The target is an IrrE N-terminal-like domain-containing protein from Actinomycetes, possibly a single domain of it.

Target sequence: MPLVKDIAREAAETVLREHWDGKYPVDPVRIANSLGMKVYLANLAENESGLIVKLPGQSAEIHINRTEPDARQSFTCAHELGHWIERGQQQDNEYSFVDRRDSRAMDAHEWYAEHFAANLLMPARDFIEVYDEGYTDSTLAKYFGVSPAAARSRMRNLGLG

Starting minibinder: MTLKEAEDFVDSLPYKGKLKEETKKELYEAVKILYKSENSGEEMSEEEKKKVSRIILSAVKSSPQALLLKNLFPEEFEKIFQ

Modelled complex:
């Protein structure tokens, strides 16, 4: 049985192959738009980072809390896109999902979306190559358009540093 | 459209979970703001936009079709969702 992280990685690689313009930082809003989704900045509850909603016959919509910092908005968008990709594989036609900053144990769906976002924004081959050129967690974060914490997490995930 | 028609739309939505009546009450508040904006020519204040956004996006958790209110008030929602 394939691991959730491997399924999410392969999905992110497919999306990049089909919808990415090849430029860093990866722009998940542009990718989502290319996939027919709408992305909005919106006012959500104070502890909510983002929301995805899909209705039958309607474009899926990603709403990102406008109070989030830019790098976090980008990661949140990639995360919600991961939920959309996963649910498209399950043929769900109507759903909504709200992401929060709470430090709860992740279920398999959140695990999928986190790995999808990491692989979409920080593709392993290029991340390793840039790391090997001597980039630090802060300069990796800037290069890939993510937070330093996300870049550090990616380094650990890939066995770097 | 009339205020009653918009409130009837809210009543017609499928709701999941335990907070149906509270969700409907909040949606009526959002509809009143949207209706006033559409019919008076007064623009929503920043606080009203924030309130409507939060109500609608909270409501979609129990009734995703609540998002269809944007089709009833398209100009107002262009100002709320960017």
């Amino acid at each position: 049985m394939p691991l959730v992280k491997d399924i999410a990685r392969e999905a992110a690689e497919t999306v990049l192959r089909e919808h990415w313009d090849g430029k860093y930082p990866v722009d998940p809003v542009r990718i989502a738009n290319s996939l027919g989704m709408k992305v909005y900045l919106a006012n959500l509850a104070e502890n909510e980072s983002g929301l995805i909603v899909k209705l039958p016959g309607q474009s899926a919509e990603i709403h990102i809390n406008r109070t989030e910092p830019d790098a976090r908005q980008s990661f949140t968008c990639a995360h919600e896109l991961g939920h959309w990709i996963e649910r498209g594989q399950q043929q769900d036609n109507e759903y909504s999902f709200v992401d929060r900053r709470d430090s709860r144990a992740m279920d398999a769906h959140e695990w999928y979306a986190e790995h999808f976002a990491a692989n979409l924004l920080m593709p392993a081959r290029d991340f390793i190559e840039v790391y090997d050129e001597g980039y630090t967690d802060s300069t990796l974060a800037k290069y890939f358009g993510v937070s330093p914490a996300a870049a550090r997490s990616r380094m650990r995930n890939l066995g770097l540093g | 459209m009339t205020l009653k028609e918009a409130e009837d739309f809210v009543d017609s939505l499928p709701y999941k979970g335990k907070l149906k009546e509270e969700t409907k009450k909040e949606l009526y508040e959002a509809v009143k703001i949207l209706y006033k904006s559409e019919n008076s020519g007064e623009e929503m204040s920043e606080e009203e936009k924030k309130k409507v956004s939060r109500i609608i996006l909270s409501a979609v958790k129990s009734s995703p079709q609540a998002l269809l209110l944007k089709n009833l008030f398209p100009e107002e929602f262009e100002k709320i969702f960017q």

All structures here are computed models, and every verdict on binding is a prediction drawn from them, not a measurement.

## Binder positions 65 and 81

What does Gln65Gly/Phe81Leu do to the starting design, our first baseline? Predicted binding is weaker, so the baseline stays. Gln65, in helix 4, rests on target Leu55 and hydrogen-bonds to Glu94, while Phe81, in the terminal loop, covers target Tyr40, Ala42 and His63. The mutant cannot be placed reliably. Glycine removes a side chain and can loosen a helix, and leucine offers less surface than phenylalanine, so either could be responsible.

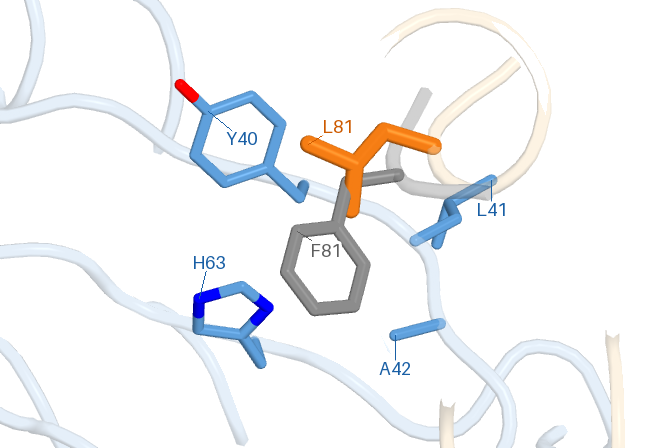
Phe81Leu is overlaid on the baseline pose near target Tyr40, Ala42 and His63, with the old side chain gray, the new one orange and target residues blue. These views use one predicted model apiece and draw its polar contacts as dashes; some don't hold up in repeat predictions, and the text doesn't count them.

## Binder positions 58 and 70

How does Ser58Gln/Lys70Arg compare? Predicted binding is stronger, and this mutant becomes the baseline. In helix 4, Arg70 keeps the salt bridge that lysine makes with target Glu61 and adds a hydrogen bond to target Gln58. Arginine's broad charged tip is suited to serving several partners, which may explain the gain despite lost contacts with target Asn43. In helix 3, the binder's new Gln58 only grazes target Glu48, where serine has no steady partner.

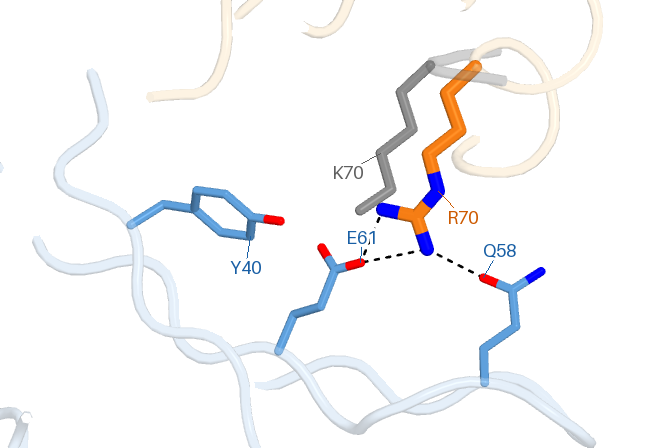
Lys70Arg is shown with target Tyr40, Gln58 and Glu61.

## Binder positions 57 and 81

What follows from Leu57Tyr/Phe81Ile? The model predicts stronger binding, and both mutations are kept. Leu57, in helix 3, lies against target Leu44 and His63. Tyrosine retains these contacts, reaches Ala42 and hydrogen-bonds to His63, suggesting that this spot suits a ring with a polar tip. Binder position 81 trades target His63 for Tyr40, and binder Ser53 regains its hydrogen bond to the backbone of target Asn43.

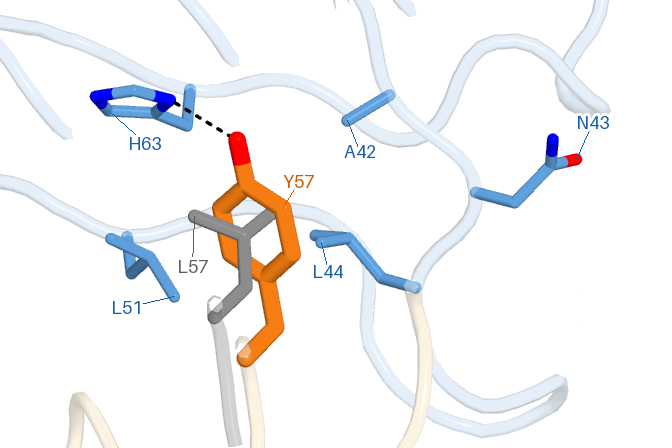
Leu57Tyr is shown with target Ala42, Leu44, Leu51 and His63.

## Binder positions 54 and 57

Where does Arg54Lys/Tyr57Ile lead? It leads to much weaker predicted binding, and the baseline stands. The mutant has no dependable pose. Arg54, in helix 3, only brushes target Asn43 and Ala45, so losing the tyrosine is the likelier cause. Isoleucine is shorter, branches close to the backbone and cannot supply the hydrogen bond to target His63.

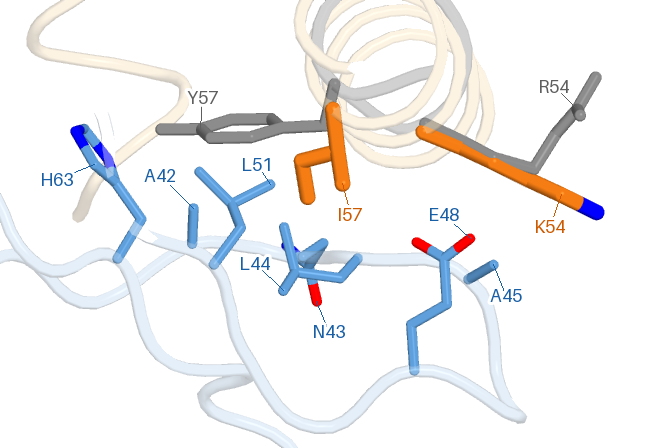
Tyr57Ile and Arg54Lys are overlaid on the baseline pose near target Asn43, Leu44, Ala45 and His63.

## Binder positions 68 and 82

What happens with Leu68His/Gln82Asn? Predicted binding is far weaker, and neither mutation is kept. Histidine, in helix 4, still meets target Leu55, as leucine does. The terminal Asn82 keeps the backbone pairing with target Leu41, adds another hydrogen bond there and touches Tyr40. Binder Leu67 loses target His63, but the contacts hardly explain so large a drop. Possibly the polar histidine is a poor partner for a hydrophobic leucine.

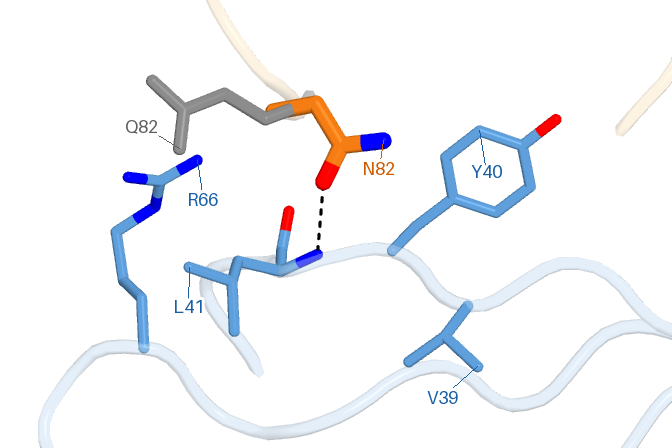
Gln82Asn is shown with target Tyr40, Leu41 and Arg66.

## Binder positions 67 and 70

How does Leu67Val/Arg70Glu fare? The computed binding is much weaker, leaving the baseline in place. No convincing complex emerges. Valine has less reach than Leu67, which extends from helix 4 to target Val53 and His63. Glutamate at binder position 70 would face target Glu61, probably turning a salt bridge into repulsion.

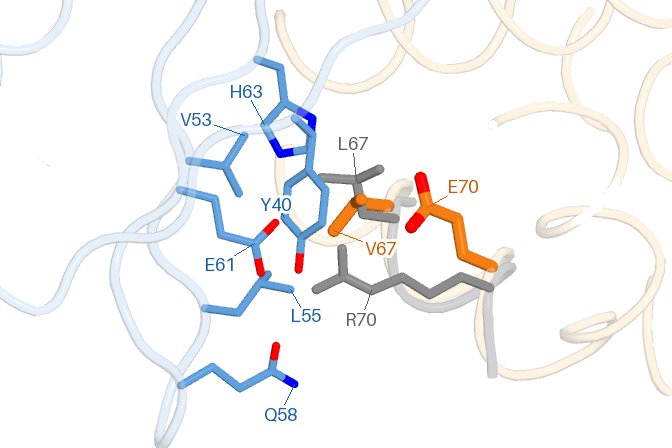
Leu67Val and Arg70Glu are overlaid on the baseline pose near target Val53, Gln58, Glu61 and His63.

## Binder positions 16 and 61

What is the effect of Lys16Glu/Lys61Leu? Binding is predicted to be stronger, making this the new baseline. Position 16, in a binder loop, has no steady target contact either way. In helix 3, Lys61 gives up a salt bridge with target Glu48, and leucine instead nestles against Glu48 and Arg100. A neutral side chain may sit more comfortably between these opposite charges. Binder Arg54 and Gln58 also settle onto target Asn43 and Ala45, respectively.

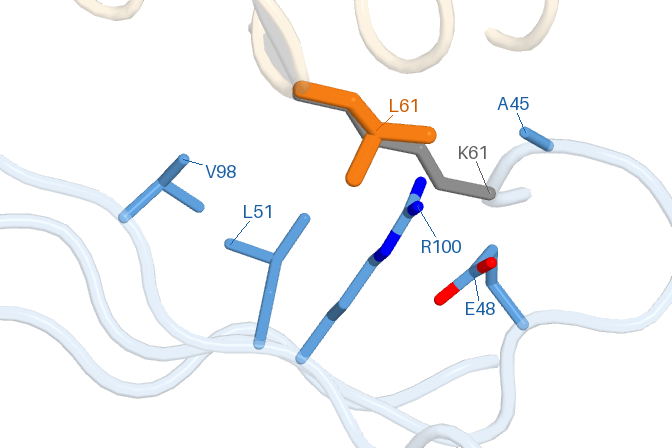
Lys61Leu is shown with target Glu48, Val98 and Arg100.

## Binder positions 18 and 67

What does Lys18Val/Leu67His bring? It brings far weaker predicted binding and is set aside. The model finds no trustworthy placement. Lys18 lies in a loop without steady target contact, whereas Leu67 leans on target His63. A polar ring at position 67 may disturb that packing, though an effect of Val18 on the binder's fold cannot be excluded.

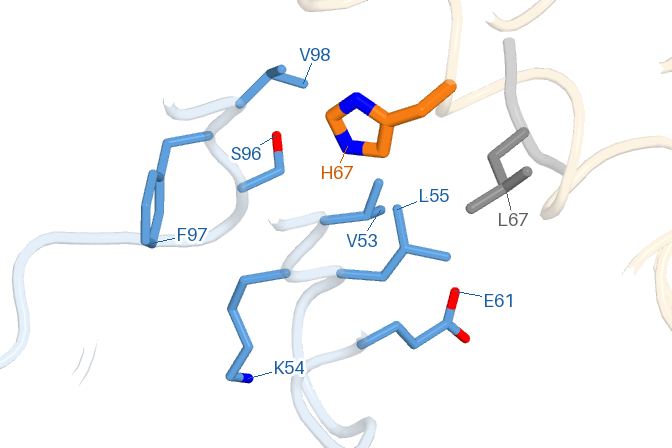
Leu67His is shown with target Val53, Leu55 and Glu61.

## Binder positions 61 and 68

How does Leu61Lys/Leu68Lys perform? Predicted binding comes out weaker, so both leucines remain. Lys61 restores the salt bridge to target Glu48 and contacts Ser96 and Val98, but it brings a positive charge near Arg100. Lys68 still touches target Leu55, now with a charged side chain, and binder Pro64 loses target Phe97. These costs may outweigh the salt bridge.

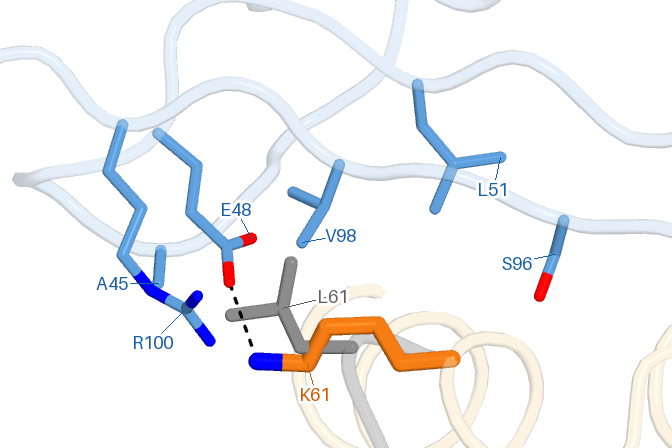
Leu61Lys is shown with target Glu48, Ser96, Val98 and Arg100.

## Binder positions 61 and 64

What about Leu61Trp/Pro64Ile? The prediction is for much weaker binding, and the baseline holds. The mutant's position on the target is uncertain. Pro64, early in helix 4, fits against target Ser96, Phe97 and Val98, and isoleucine changes both its shape and its backbone restraint. Tryptophan may also be too bulky for leucine's place beside target Glu48 and Arg100.

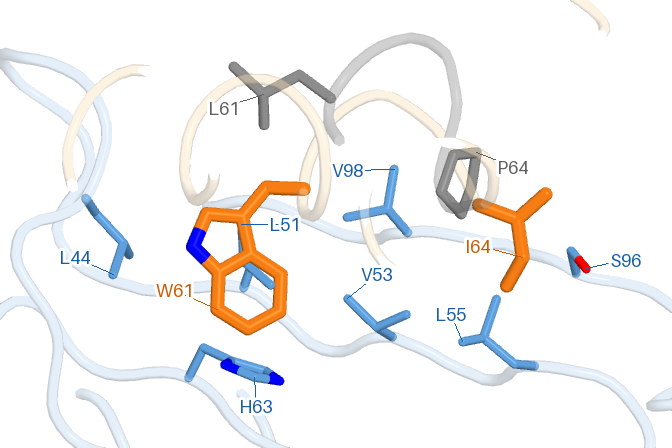
Leu61Trp and Pro64Ile are overlaid on the baseline pose near target Leu51, Ser96 and Val98.

## Binder positions 50 and 61

What comes of Lys50Glu/Leu61Glu? Modelled binding is far weaker, and the mutant is dropped. Position 50, in helix 3, only skims target Asn43 with either residue. Glutamate at binder position 61 loses leucine's packing and finds no steady partner, perhaps because target Glu48 repels it. Binder contacts with target Asn43, Ala45 and Phe97 disappear elsewhere.

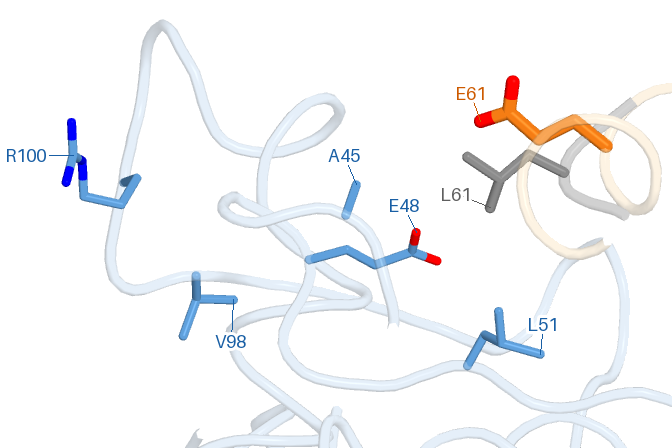
Leu61Glu is shown with target Glu48, Val98 and Arg100.

## Binder positions 60 and 64

How does Val60Leu/Pro64Ile turn out? Predicted binding is much weaker, so nothing carries forward. No reliable pose is found. Val60, in helix 3, and Pro64 both touch target Val98, and enlarging them together may crowd that surface. Both mutants containing Ile64 lose their pose, which casts suspicion on it, although it never appears alone.

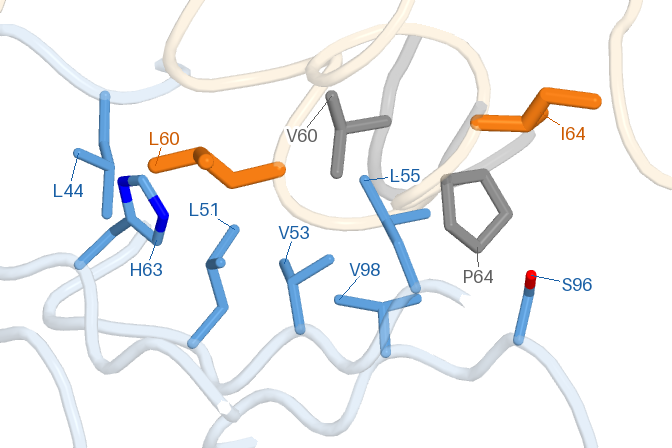
Val60Leu and Pro64Ile are overlaid on the baseline pose near target Leu51, Ser96 and Val98.

## Binder positions 61 and 70

What does Leu61Ile/Arg70Met change? It makes predicted binding far weaker, and the baseline is retained. Methionine has arginine's flexibility without its charge, so the salt bridge to target Glu61 and the hydrogen bond to target Gln58 vanish. Ile61 merely grazes target Glu48 and loses Arg100. Both changes could contribute.

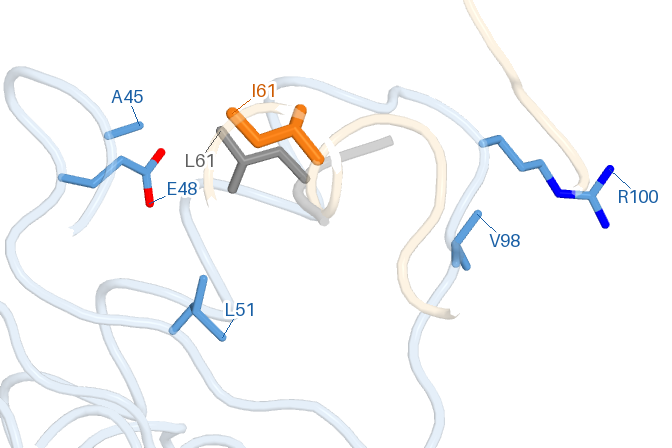
Leu61Ile is shown with target Glu48, Val98 and Arg100.

## Binder positions 38 and 50

How does Glu38His/Lys50Leu measure up? Stronger binding is predicted, and the mutant takes over as baseline. Position 38, in helix 2, has no steady target contact before or after. Leu50 sits against target Asn43, which lysine only brushes, while binder Arg54 loses that contact. Leucine may cover Asn43 more snugly, but this small exchange does not clearly explain the gain.

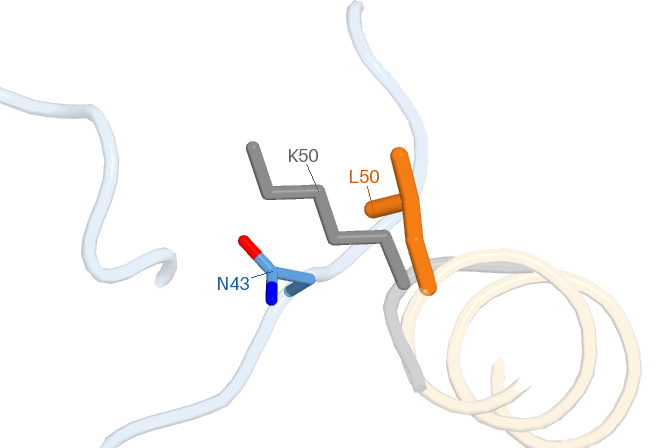
Lys50Leu is shown with target Asn43.

## Binder positions 57 and 61

What results from Tyr57Phe/Leu61Ile? Predicted binding is weaker, and the baseline is unchanged. Phenylalanine keeps tyrosine's packing and adds target Leu51, but without the hydroxyl it cannot hydrogen-bond to His63. Ile61 touches target Val98 and makes a backbone hydrogen bond to Ser96, where this baseline's leucine has only light contacts. Hydrogen bonds also appear elsewhere. The missing hydroxyl is a plausible cause, though Ile61 occurs in an earlier weaker mutant too.

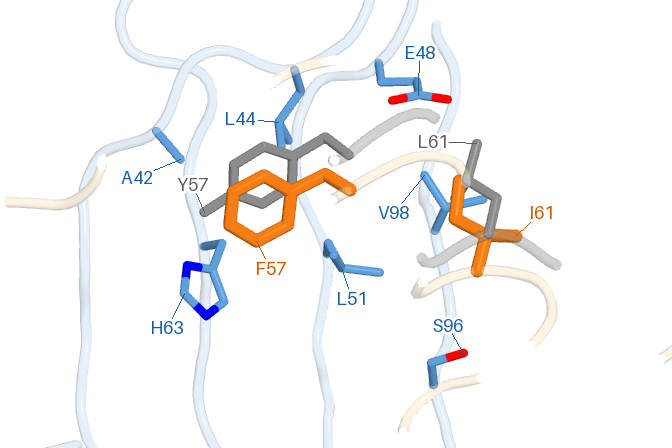
Tyr57Phe and Leu61Ile are shown with target Leu44, Leu51, His63, Ser96 and Val98.

## What the target wants

The best design carries Lys16Glu/Glu38His/Lys50Leu/Leu57Tyr/Ser58Gln/Lys61Leu/Lys70Arg/Phe81Ile. Its interface is modelled with confidence, and its predicted binding is much stronger than that of the starting design.

Final sequence: MTLKEAEDFVDSLPYEGKLKEETKKELYEAVKILYKSHNSGEEMSEEEKLKVSRIIYQAVLSSPQALLLRNLFPEEFEKIIQ

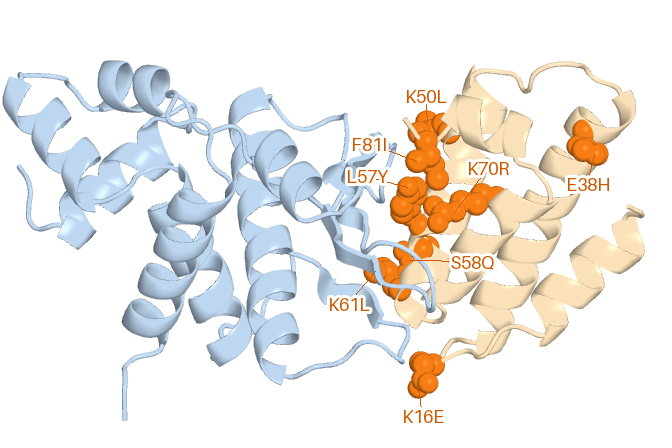
The final complex shows the target in pale blue, the binder in pale orange and side chains that differ from the start as orange spheres.

Because mutations come in pairs, each preference is an inference. In helix 3, the predictions favor tyrosine at binder position 57, covering target Ala42 and Leu44 and hydrogen-bonding to His63. Leu50 and Ser53 engage target Asn43. Leucine is favored at binder position 61, near target Glu48 and Arg100, although its final contacts are light.

In helix 4, the predictions favor compact Pro64 against target Phe97, leucines at 67 and 68 against target Leu55, and Arg70 linking target Gln58 and Glu61. At the binder's tail, Ile81 meets target Tyr40, while Gln82 pairs with the backbone of target Leu41 and hydrogen-bonds to Arg66.

The predictions argue against removing the hydroxyl at binder position 57 or the positive charge at 70, placing charged or bulky residues at 61, enlarging 60 and 64 together, and putting polar side chains at 67 or 68.